Fitting a minibinder to a DUF86 domain-containing protein

A protein surface that mixes charged and nonpolar side chains poses a problem of trade-offs. Covering nonpolar groups usually helps a complex form, but covering charged ones strips away their water, a cost that must be repaid with well-placed hydrogen bonds or opposite charges. Here a 73-residue minibinder faces such a site, a mostly helical surface on a DUF86 domain-containing protein from Nitrospirota.

The target sequence is: MAKQRFEYSSKFETANDCIKKLRNLSRQVPTYAEYIKSWLIKDATERNLHKTIEAIIDIGKMIVADKGLKAPESNREAFYILAENDLFPVEYLNLMDKMIGMRNVIVHGYDKVEDNIVYGVLKKNIKDINKITAYLRKISL

The starting binder sequence is: GLSKAERKQRLAVMRLLHDVAQNGGKISDDEMRRRLRKAFSAAQADEIVAIIREYPNTSDALDVILRKFFGED

In silico complex, binder last:
């Protein structure tokens, strides 16, 4: 119990720290042209999105396990299981699918993640990501 | 928020598309209709299947379905 509470707290802290950095990065690139010209901002954005998405995935899977629900066959299925059990907002499932897909591209090496998709998330979805983390905190033990 | 019926519809679509992507698109049209019919009319199920077959990327199909049936964009 104490170890699991520490693991939840640590992952929420990681997500919150990365979200703050993403807000800062978003302010630095008001246009797509500015984003694609800066390898440093692209790398920082990708890394902080990756860390945020990893933390959210881990928390979701921990909640599935803690609630005694069916073990998911994939990261995406973890959130479908939560939503099917009224433990995750259905309206955020599309964003979760897109973020998990983006994370998979980032993790798999030399393949270039589509800059327009990453930039779109940076500009449009940080508030949604923050709401997802707040929701998951509420339903965690 | 979404009504109970709308949540059921949205989950049915999202779960189906996840399984289509996971199984390399080997789920038959009849099986897709059968699963969708749990939450959609026959006409709606046919339309959703047509959209799924029209778009090679299931993420694109999902965006079209969400816009058409749930007003999301």
């Amino acid at each position: 119990m104490a170890k699991q509470r520490f693991e939840y707290s640590s992952k929420f802290e990681t997500a919150n720290d990365c979200i703050k950095k993403l807000r800062n990065l978003s302010r630095q690139v008001p246009t797509y042209a500015e984003y694609i010209k800066s390898w440093l901002i692209k790398d920082a954005t990708e890394r902080n999105l990756h860390k945020t998405i990893e933390a959210i995935i881990d928390i979701g899977k921990m909640i599935v396990a803690d609630k005694g629900l069916k073990a998911p066959e994939s990261n995406r299925e973890a959130f479908y299981i939560l939503a099917e059990n009224d433990l995750f907002p259905v309206e955020y499932l599309n964003l979760m699918d897109k973020m998990i897909g983006m994370r998979n591209v980032i993790v798999h090496g030399y393949d270039k993640v589509e800059d327009n998709i990453v930039y779109g998330v940076l500009k449009k979805n940080i508030k949604d990501i923050n709401k997802i983390t707040a929701y998951l905190r509420k339903i965690s033990l | 928020g979404l009504s109970k019926a709308e949540r059921k519809q949205r989950l049915a679509v999202m779960r189906l598309l996840h399984d289509v992507a996971q199984n390399g698109g080997k789920i038959s049209d009849d099986e897709m209709r059968r699963r969708l019919r749990k939450a959609f009319s026959a006409a709606q199920a046919d339309e959703i299947v047509a959209i799924i077959r029209e778009y090679p990327n299931t993420s694109d199909a999902l965006d079209v379905i969400l816009r058409k049936f749930f007003g999301e964009d």

All structures and outcomes below come from a structural model, so they are plausible predictions that no experiment has checked. Every mutation is in the binder, and each variant is made from and compared with the working design, the best so far. At first that is the starting binder, which the model cannot place on the target with confidence.

The first variant combines Arg7→Ala and Leu11→Pro, both in helix 1, and is computed to be unfavorable. Neither it nor its parent has a reliable placement, so contacts cannot explain the result. Proline lacks the backbone NH that a helix uses for hydrogen bonding and may distort helix 1, but its effect cannot be separated from the loss of arginine. The starting binder stays.

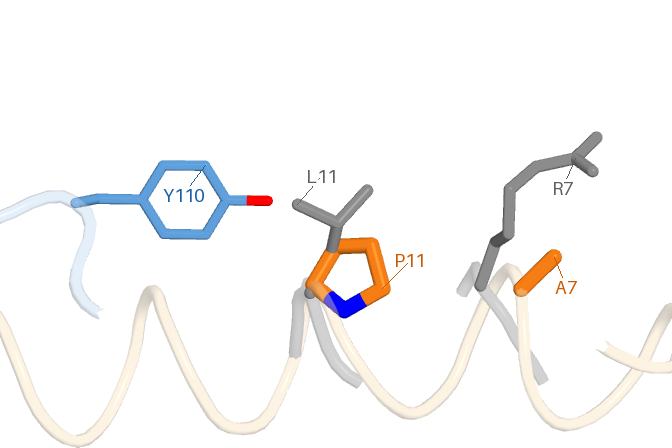
Leu11→Pro and Arg7→Ala with target Tyr110, the old binder laid onto the new pose; in all close-ups, old side chains are gray, new ones orange and target residues blue. These views use one predicted model apiece and draw its polar contacts as dashes; the description keeps to bonds found in a majority of the models.

Arg10→His, also in helix 1, is predicted to strengthen binding. The binder now adopts a well-defined position, with His10 resting against target Val90. A compact, mostly neutral ring may suit that nonpolar neighbor better than a long, charged arginine. This variant becomes the working design.

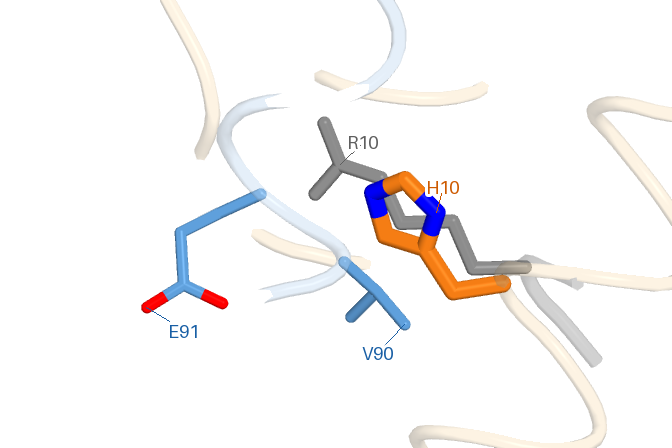
Arg10→His beside target Val90 and Glu91.

Together, Arg7→Phe and Arg15→Tyr are predicted to weaken binding greatly. In the working design, binder Arg7 forms a salt bridge with target Asp86 and touches Val90, while binder Arg15 pairs with target Glu77 and Glu84 and lies against Tyr80. The variant has no dependable placement, plausibly because aromatic rings cannot replace those charge pairs. Both arginines are retained.

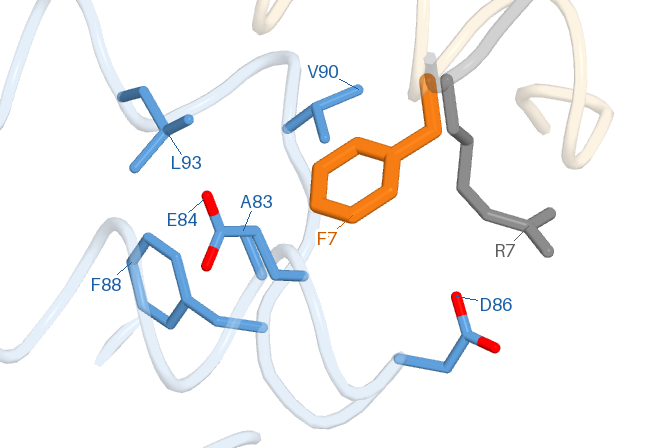
Arg7→Phe, with the variant laid onto the earlier design's pose, among target Ala83, Glu84, Asp86, Phe88, Val90 and Leu93.

The pairing of Leu2→Lys with Met14→Gln is computed to be strongly unfavorable. Binder Leu2, in the opening loop, only grazes target Val90, whereas binder Met14, in helix 1, nestles against target Tyr80, Leu93 and Asn94. With both replaced, the model no longer settles on a binding position. A polar amide in methionine's largely nonpolar surroundings is a likely cause, though this variant does not isolate it. Neither mutation is kept.

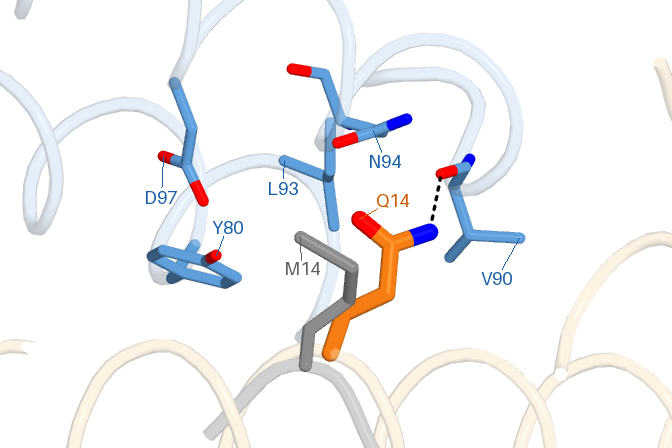
Met14→Gln amid target Tyr80, Val90, Leu93, Asn94 and Asp97.

Farther along helix 1, His18→Tyr is computed to be favorable. Histidine contacts only target Arg76, but tyrosine lies against Arg76, Glu77 and Tyr80 and hydrogen-bonds to Ser74 in a target loop. Its larger ring and polar tip appear well matched to this mixed surface. Binder Arg15 shifts its packing from target Tyr80 to Glu77, and binder Arg7 loses its salt bridge to target Asp86. Tyr18 joins the working design.

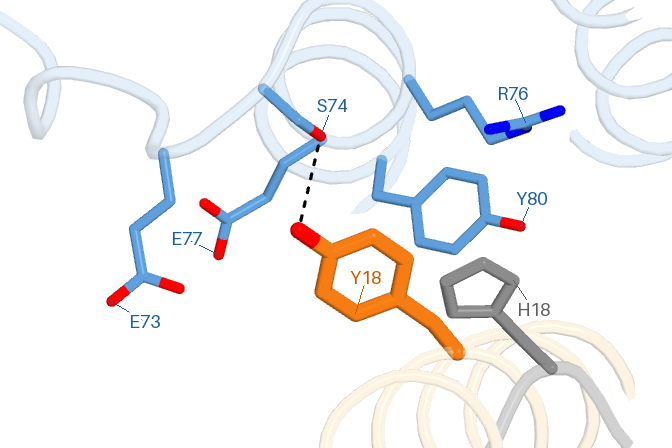
His18→Tyr with target Glu73, Ser74, Arg76, Glu77 and Tyr80.

His10→Val is predicted to weaken binding. Either side chain touches target Val90, so the local contacts offer little explanation. The visible loss is elsewhere, in a hydrogen bond from Asp63 of binder helix 4 to target Asn94, which may reflect a small shift in how the binder sits. The working design is unchanged.

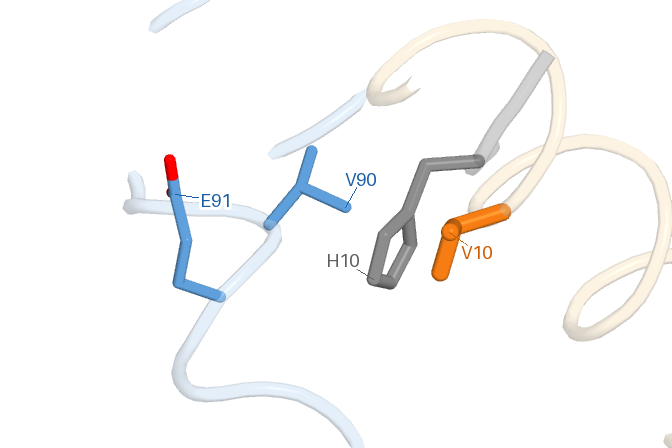
His10→Val next to target Val90 and Glu91.

A variant carrying Gln22→Phe in helix 1 and Glu72→Arg in the terminal loop is computed to be very unfavorable. Phenylalanine reaches target Glu73, where glutamine had no lasting partner. Arginine gives up the old glutamate's faint contact with target Glu91, and the bond from binder Asp63 to target Asn94 is again lost. The new ring may cover a carboxylate without compensating for its charge, but either mutation could be responsible, and both are dropped.

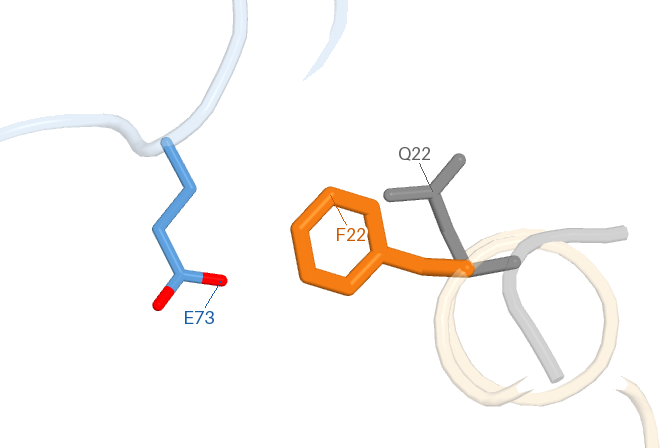
Gln22→Phe beside target Glu73.

With Leu11→Phe and Arg15→Ile, binding is predicted to weaken sharply. Binder Leu11 normally fits against target Ala83, Glu84 and Val90. Binder Arg15 bridges target Glu77 and Glu84, despite the nearby positive charge of target Lys70. The variant cannot be placed reliably. Phenylalanine may be too bulky for leucine's space, and isoleucine cannot pair with the acids, so there are two possible causes. Neither mutation carries forward.

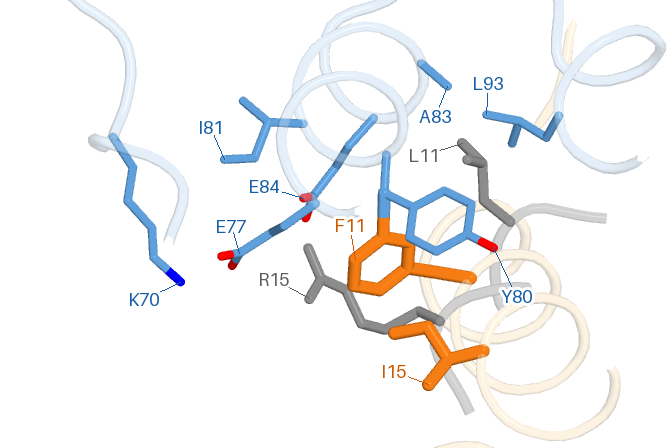
Leu11→Phe and Arg15→Ile with target Lys70, Glu77, Tyr80, Ile81, Ala83, Glu84 and Leu93.

Ala21→Asp, late in helix 1, is predicted to strengthen binding. Alanine makes no persistent contact, while aspartate forms a salt bridge with target Arg76. The gain probably comes from supplying an opposite charge to an arginine that already lies against binder Tyr18. Asp21 enters the working design.

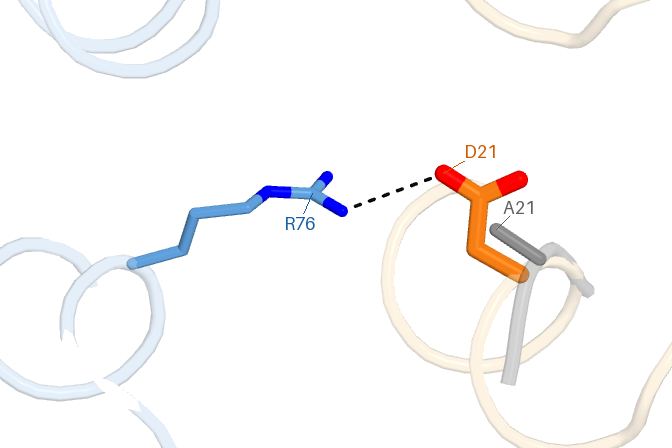
Ala21→Asp with target Arg76.

The combination of His10→Val and Leu62→Ala is computed to be favorable. Binder Val10 maintains the contact with target Val90. In helix 4, leucine only brushes target Asn94 and Asp97, whereas alanine sits against Asn94. Binder Ser59 gains a backbone hydrogen bond to that asparagine, and binder Leu66 loses contact with it. A smaller residue may let helix 4 settle closer. Valine alone was unfavorable, which points toward Ala62, but that comparison preceded Asp21 and alanine is not tested separately. Both mutations are kept.

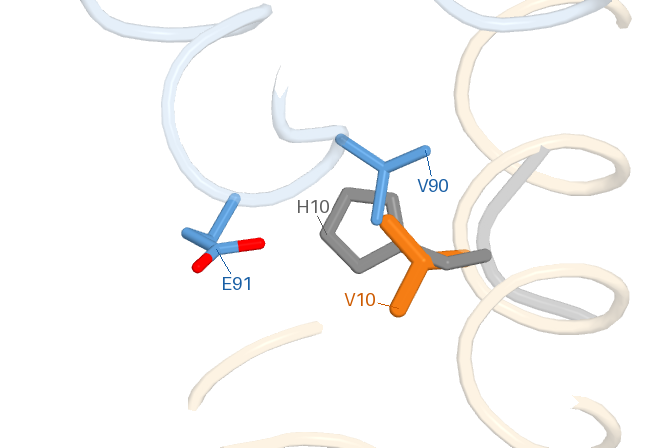
His10→Val with target Val90 and Glu91.

Introducing Tyr18→Asp with Asp21→Ala is predicted to weaken binding substantially. Binder position 18 keeps only its contact with target Tyr80, losing the hydrogen bond to Ser74 and the packing against Arg76 and Glu77. Binder position 21 loses its salt bridge to target Arg76. Binder Arg7 regains its bridge to target Asp86, apparently too little to offset these losses. The variant is set aside.

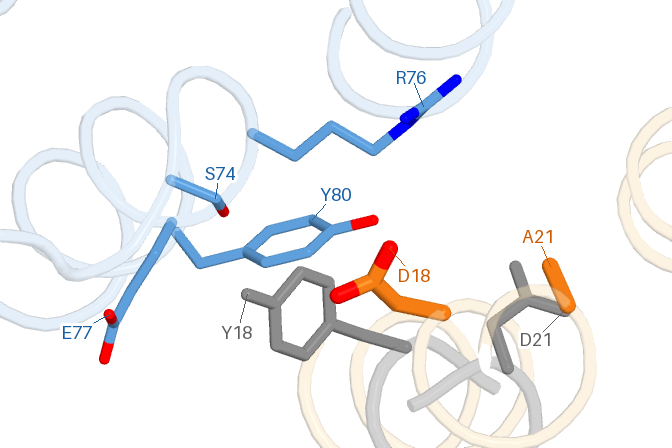
Tyr18→Asp and Asp21→Ala with target Ser74, Arg76, Glu77 and Tyr80.

On its own, Leu11→Ala is computed to be highly unfavorable. Leucine spans target Ala83, Glu84 and Val90, but alanine's methyl group scarcely reaches Val90. Since alanine is comfortable in helices, lost nonpolar packing is a likelier explanation than damage to the fold. Leu11 stays.

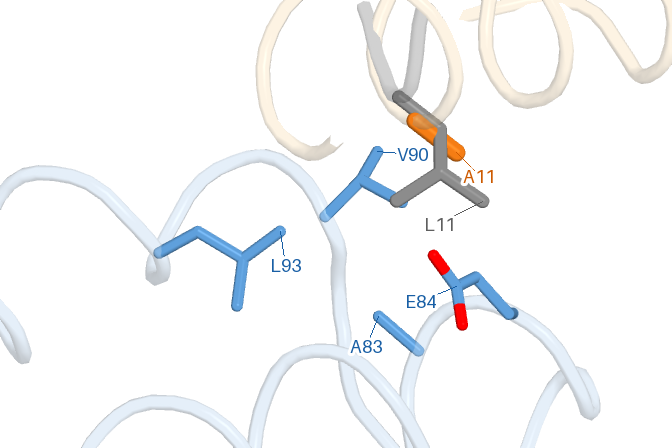
Leu11→Ala among target Ala83, Glu84, Val90 and Leu93.

Met14→Gln, now made alone, is predicted to weaken binding greatly. Of methionine's target partners, Tyr80, Leu93 and Asn94, glutamine retains only Leu93, and binder Ala62 also loses touch with target Asn94. Methionine and glutamine are similar in size, which suggests that nonpolar character matters here. The working design keeps Met14.

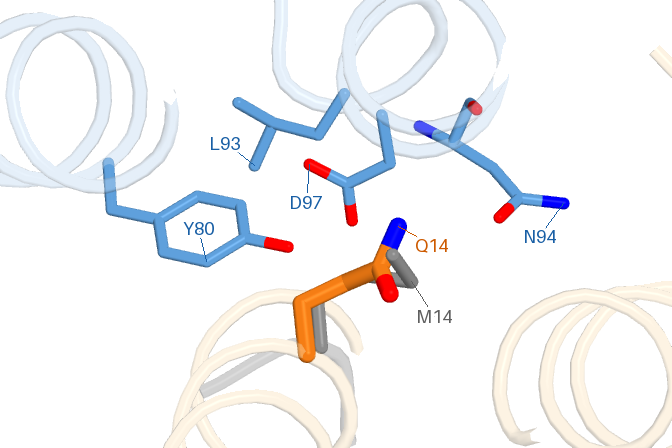
Met14→Gln with target Tyr80, Leu93, Asn94 and Asp97.

Arg7→Gln plus Tyr18→Asp is computed to be strongly unfavorable. Glutamine touches target Val90 just as arginine does, while aspartate again reduces tyrosine's network to target Tyr80 alone. New packing of binder Leu11 against target Leu93, and of binder Arg15 against target Tyr80, does not compensate. The contacts implicate position 18, although removing the charge at position 7 may contribute. Both mutations are discarded.

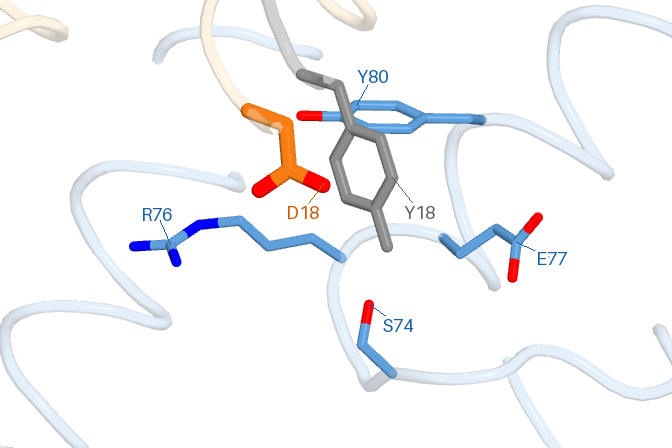
Tyr18→Asp beside target Ser74, Arg76, Glu77 and Tyr80.

Leu11→Val and Tyr18→Phe are jointly predicted to weaken binding. The shorter valine touches target Tyr80 and Glu84 but gives up Ala83 and Val90. Phenylalanine, lacking a hydroxyl, cannot bond to target Ser74 and contacts only Arg76. Binder Asp21 also loses its salt bridge, although binder Arg7 and Arg15 gain packing against target Asp86 and Tyr80, respectively. Even conservative replacements seem to disturb the fit, with each one's share unresolved. Neither is adopted.

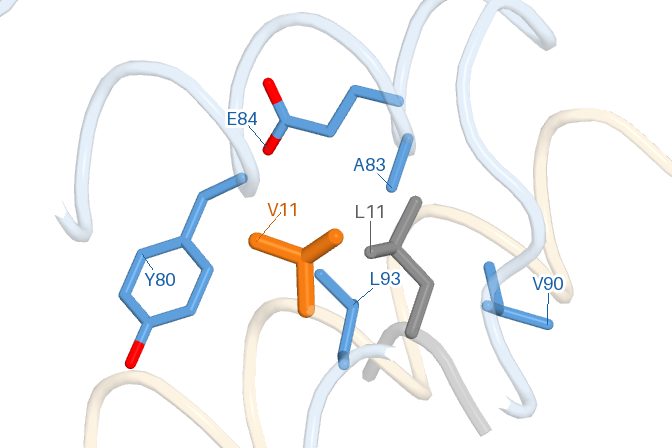
Leu11→Val amid target Tyr80, Ala83, Glu84, Val90 and Leu93.

A variant with Gln22→Lys and Glu72→Leu is predicted to strengthen binding. Glutamine only skims target Arg76, whereas lysine lies along target Glu73 and forms a salt bridge with it, which the earlier phenylalanine could not do. Binder Tyr18 gains a hydrogen bond to the same glutamate. Leucine rests against target Glu91, where binder Glu72 had no stable contact, and may also relieve repulsion between acids. Credit belongs to the pair, and both join the working design.

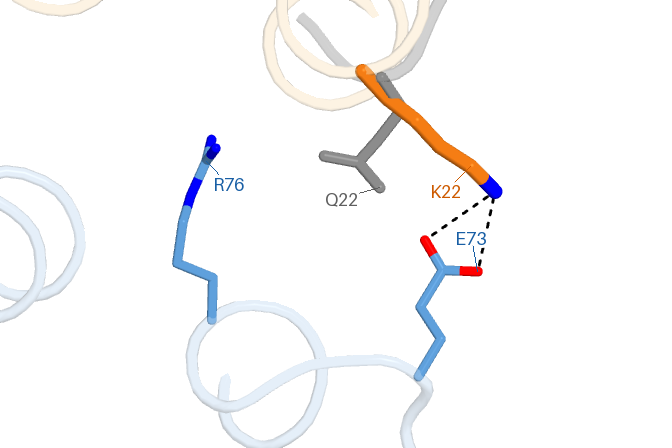
Gln22→Lys with target Glu73 and Arg76.

Tyr18→Asp by itself is computed to be unfavorable. The hydrogen bonds to target Glu73 and Ser74 vanish, as does packing against Glu73, Arg76 and Glu77, leaving only Tyr80. Binder Asp21 and Lys22 lose their salt bridges, and binder Ser59 loses a hydrogen bond to target Asn94. Binder Leu11 and Arg15 again pick up target Leu93 and Tyr80. Aspartate is short and may be repelled by the nearby glutamates, and the wider losses suggest that tyrosine also helps position its neighbors. Tyr18 is retained.

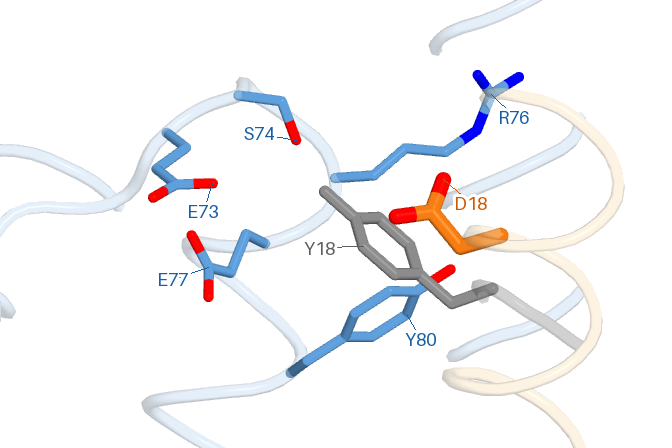
Tyr18→Asp among target Glu73, Ser74, Arg76, Glu77 and Tyr80.

The best design overall is therefore the one that gained Lys22 and Leu72. Relative to the start, it carries Arg10→Val (by way of histidine), His18→Tyr, Ala21→Asp, Gln22→Lys, Leu62→Ala and Glu72→Leu. It is computed to be far more favorable than the starting binder, and its interface is modelled with confidence.

Its sequence is: GLSKAERKQVLAVMRLLYDVDKNGGKISDDEMRRRLRKAFSAAQADEIVAIIREYPNTSDAADVILRKFFGLD

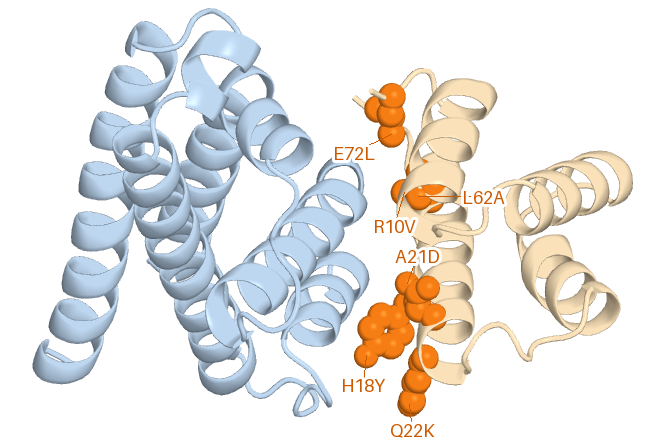
The whole final complex, with the target pale blue, the binder pale orange and the side chains that differ from the start shown as orange spheres.

Against this target, the predictions favor a helix with nonpolar anchors flanked by matched charges. The best-supported anchors are binder Leu11 against target Ala83, Glu84 and Val90, binder Met14 against target Tyr80, Leu93 and Asn94, and binder Tyr18, which combines broad packing with hydrogen bonds to target Glu73 and Ser74. Around them, the model favors an acid at binder position 21 for target Arg76. With evidence only from paired mutations, it also favors arginine at 15 for target Glu77 and Glu84, and lysine at 22 for target Glu73. Binder Arg7 pairs with target Asp86 in the final model, but that bridge comes and goes.

The remaining preferences depend more on context: a compact residue at binder position 10 against target Val90, leucine at 72 against target Glu91, and a small residue at 62, with binder Ser59 and Asp63 hydrogen-bonding to target Asn94. The predictions argue against shrinking Leu11, putting a polar amide at 14 or replacing Tyr18 with a short acid, and, less directly, against uncharged, bulky residues at the positions that pair with the target's glutamates.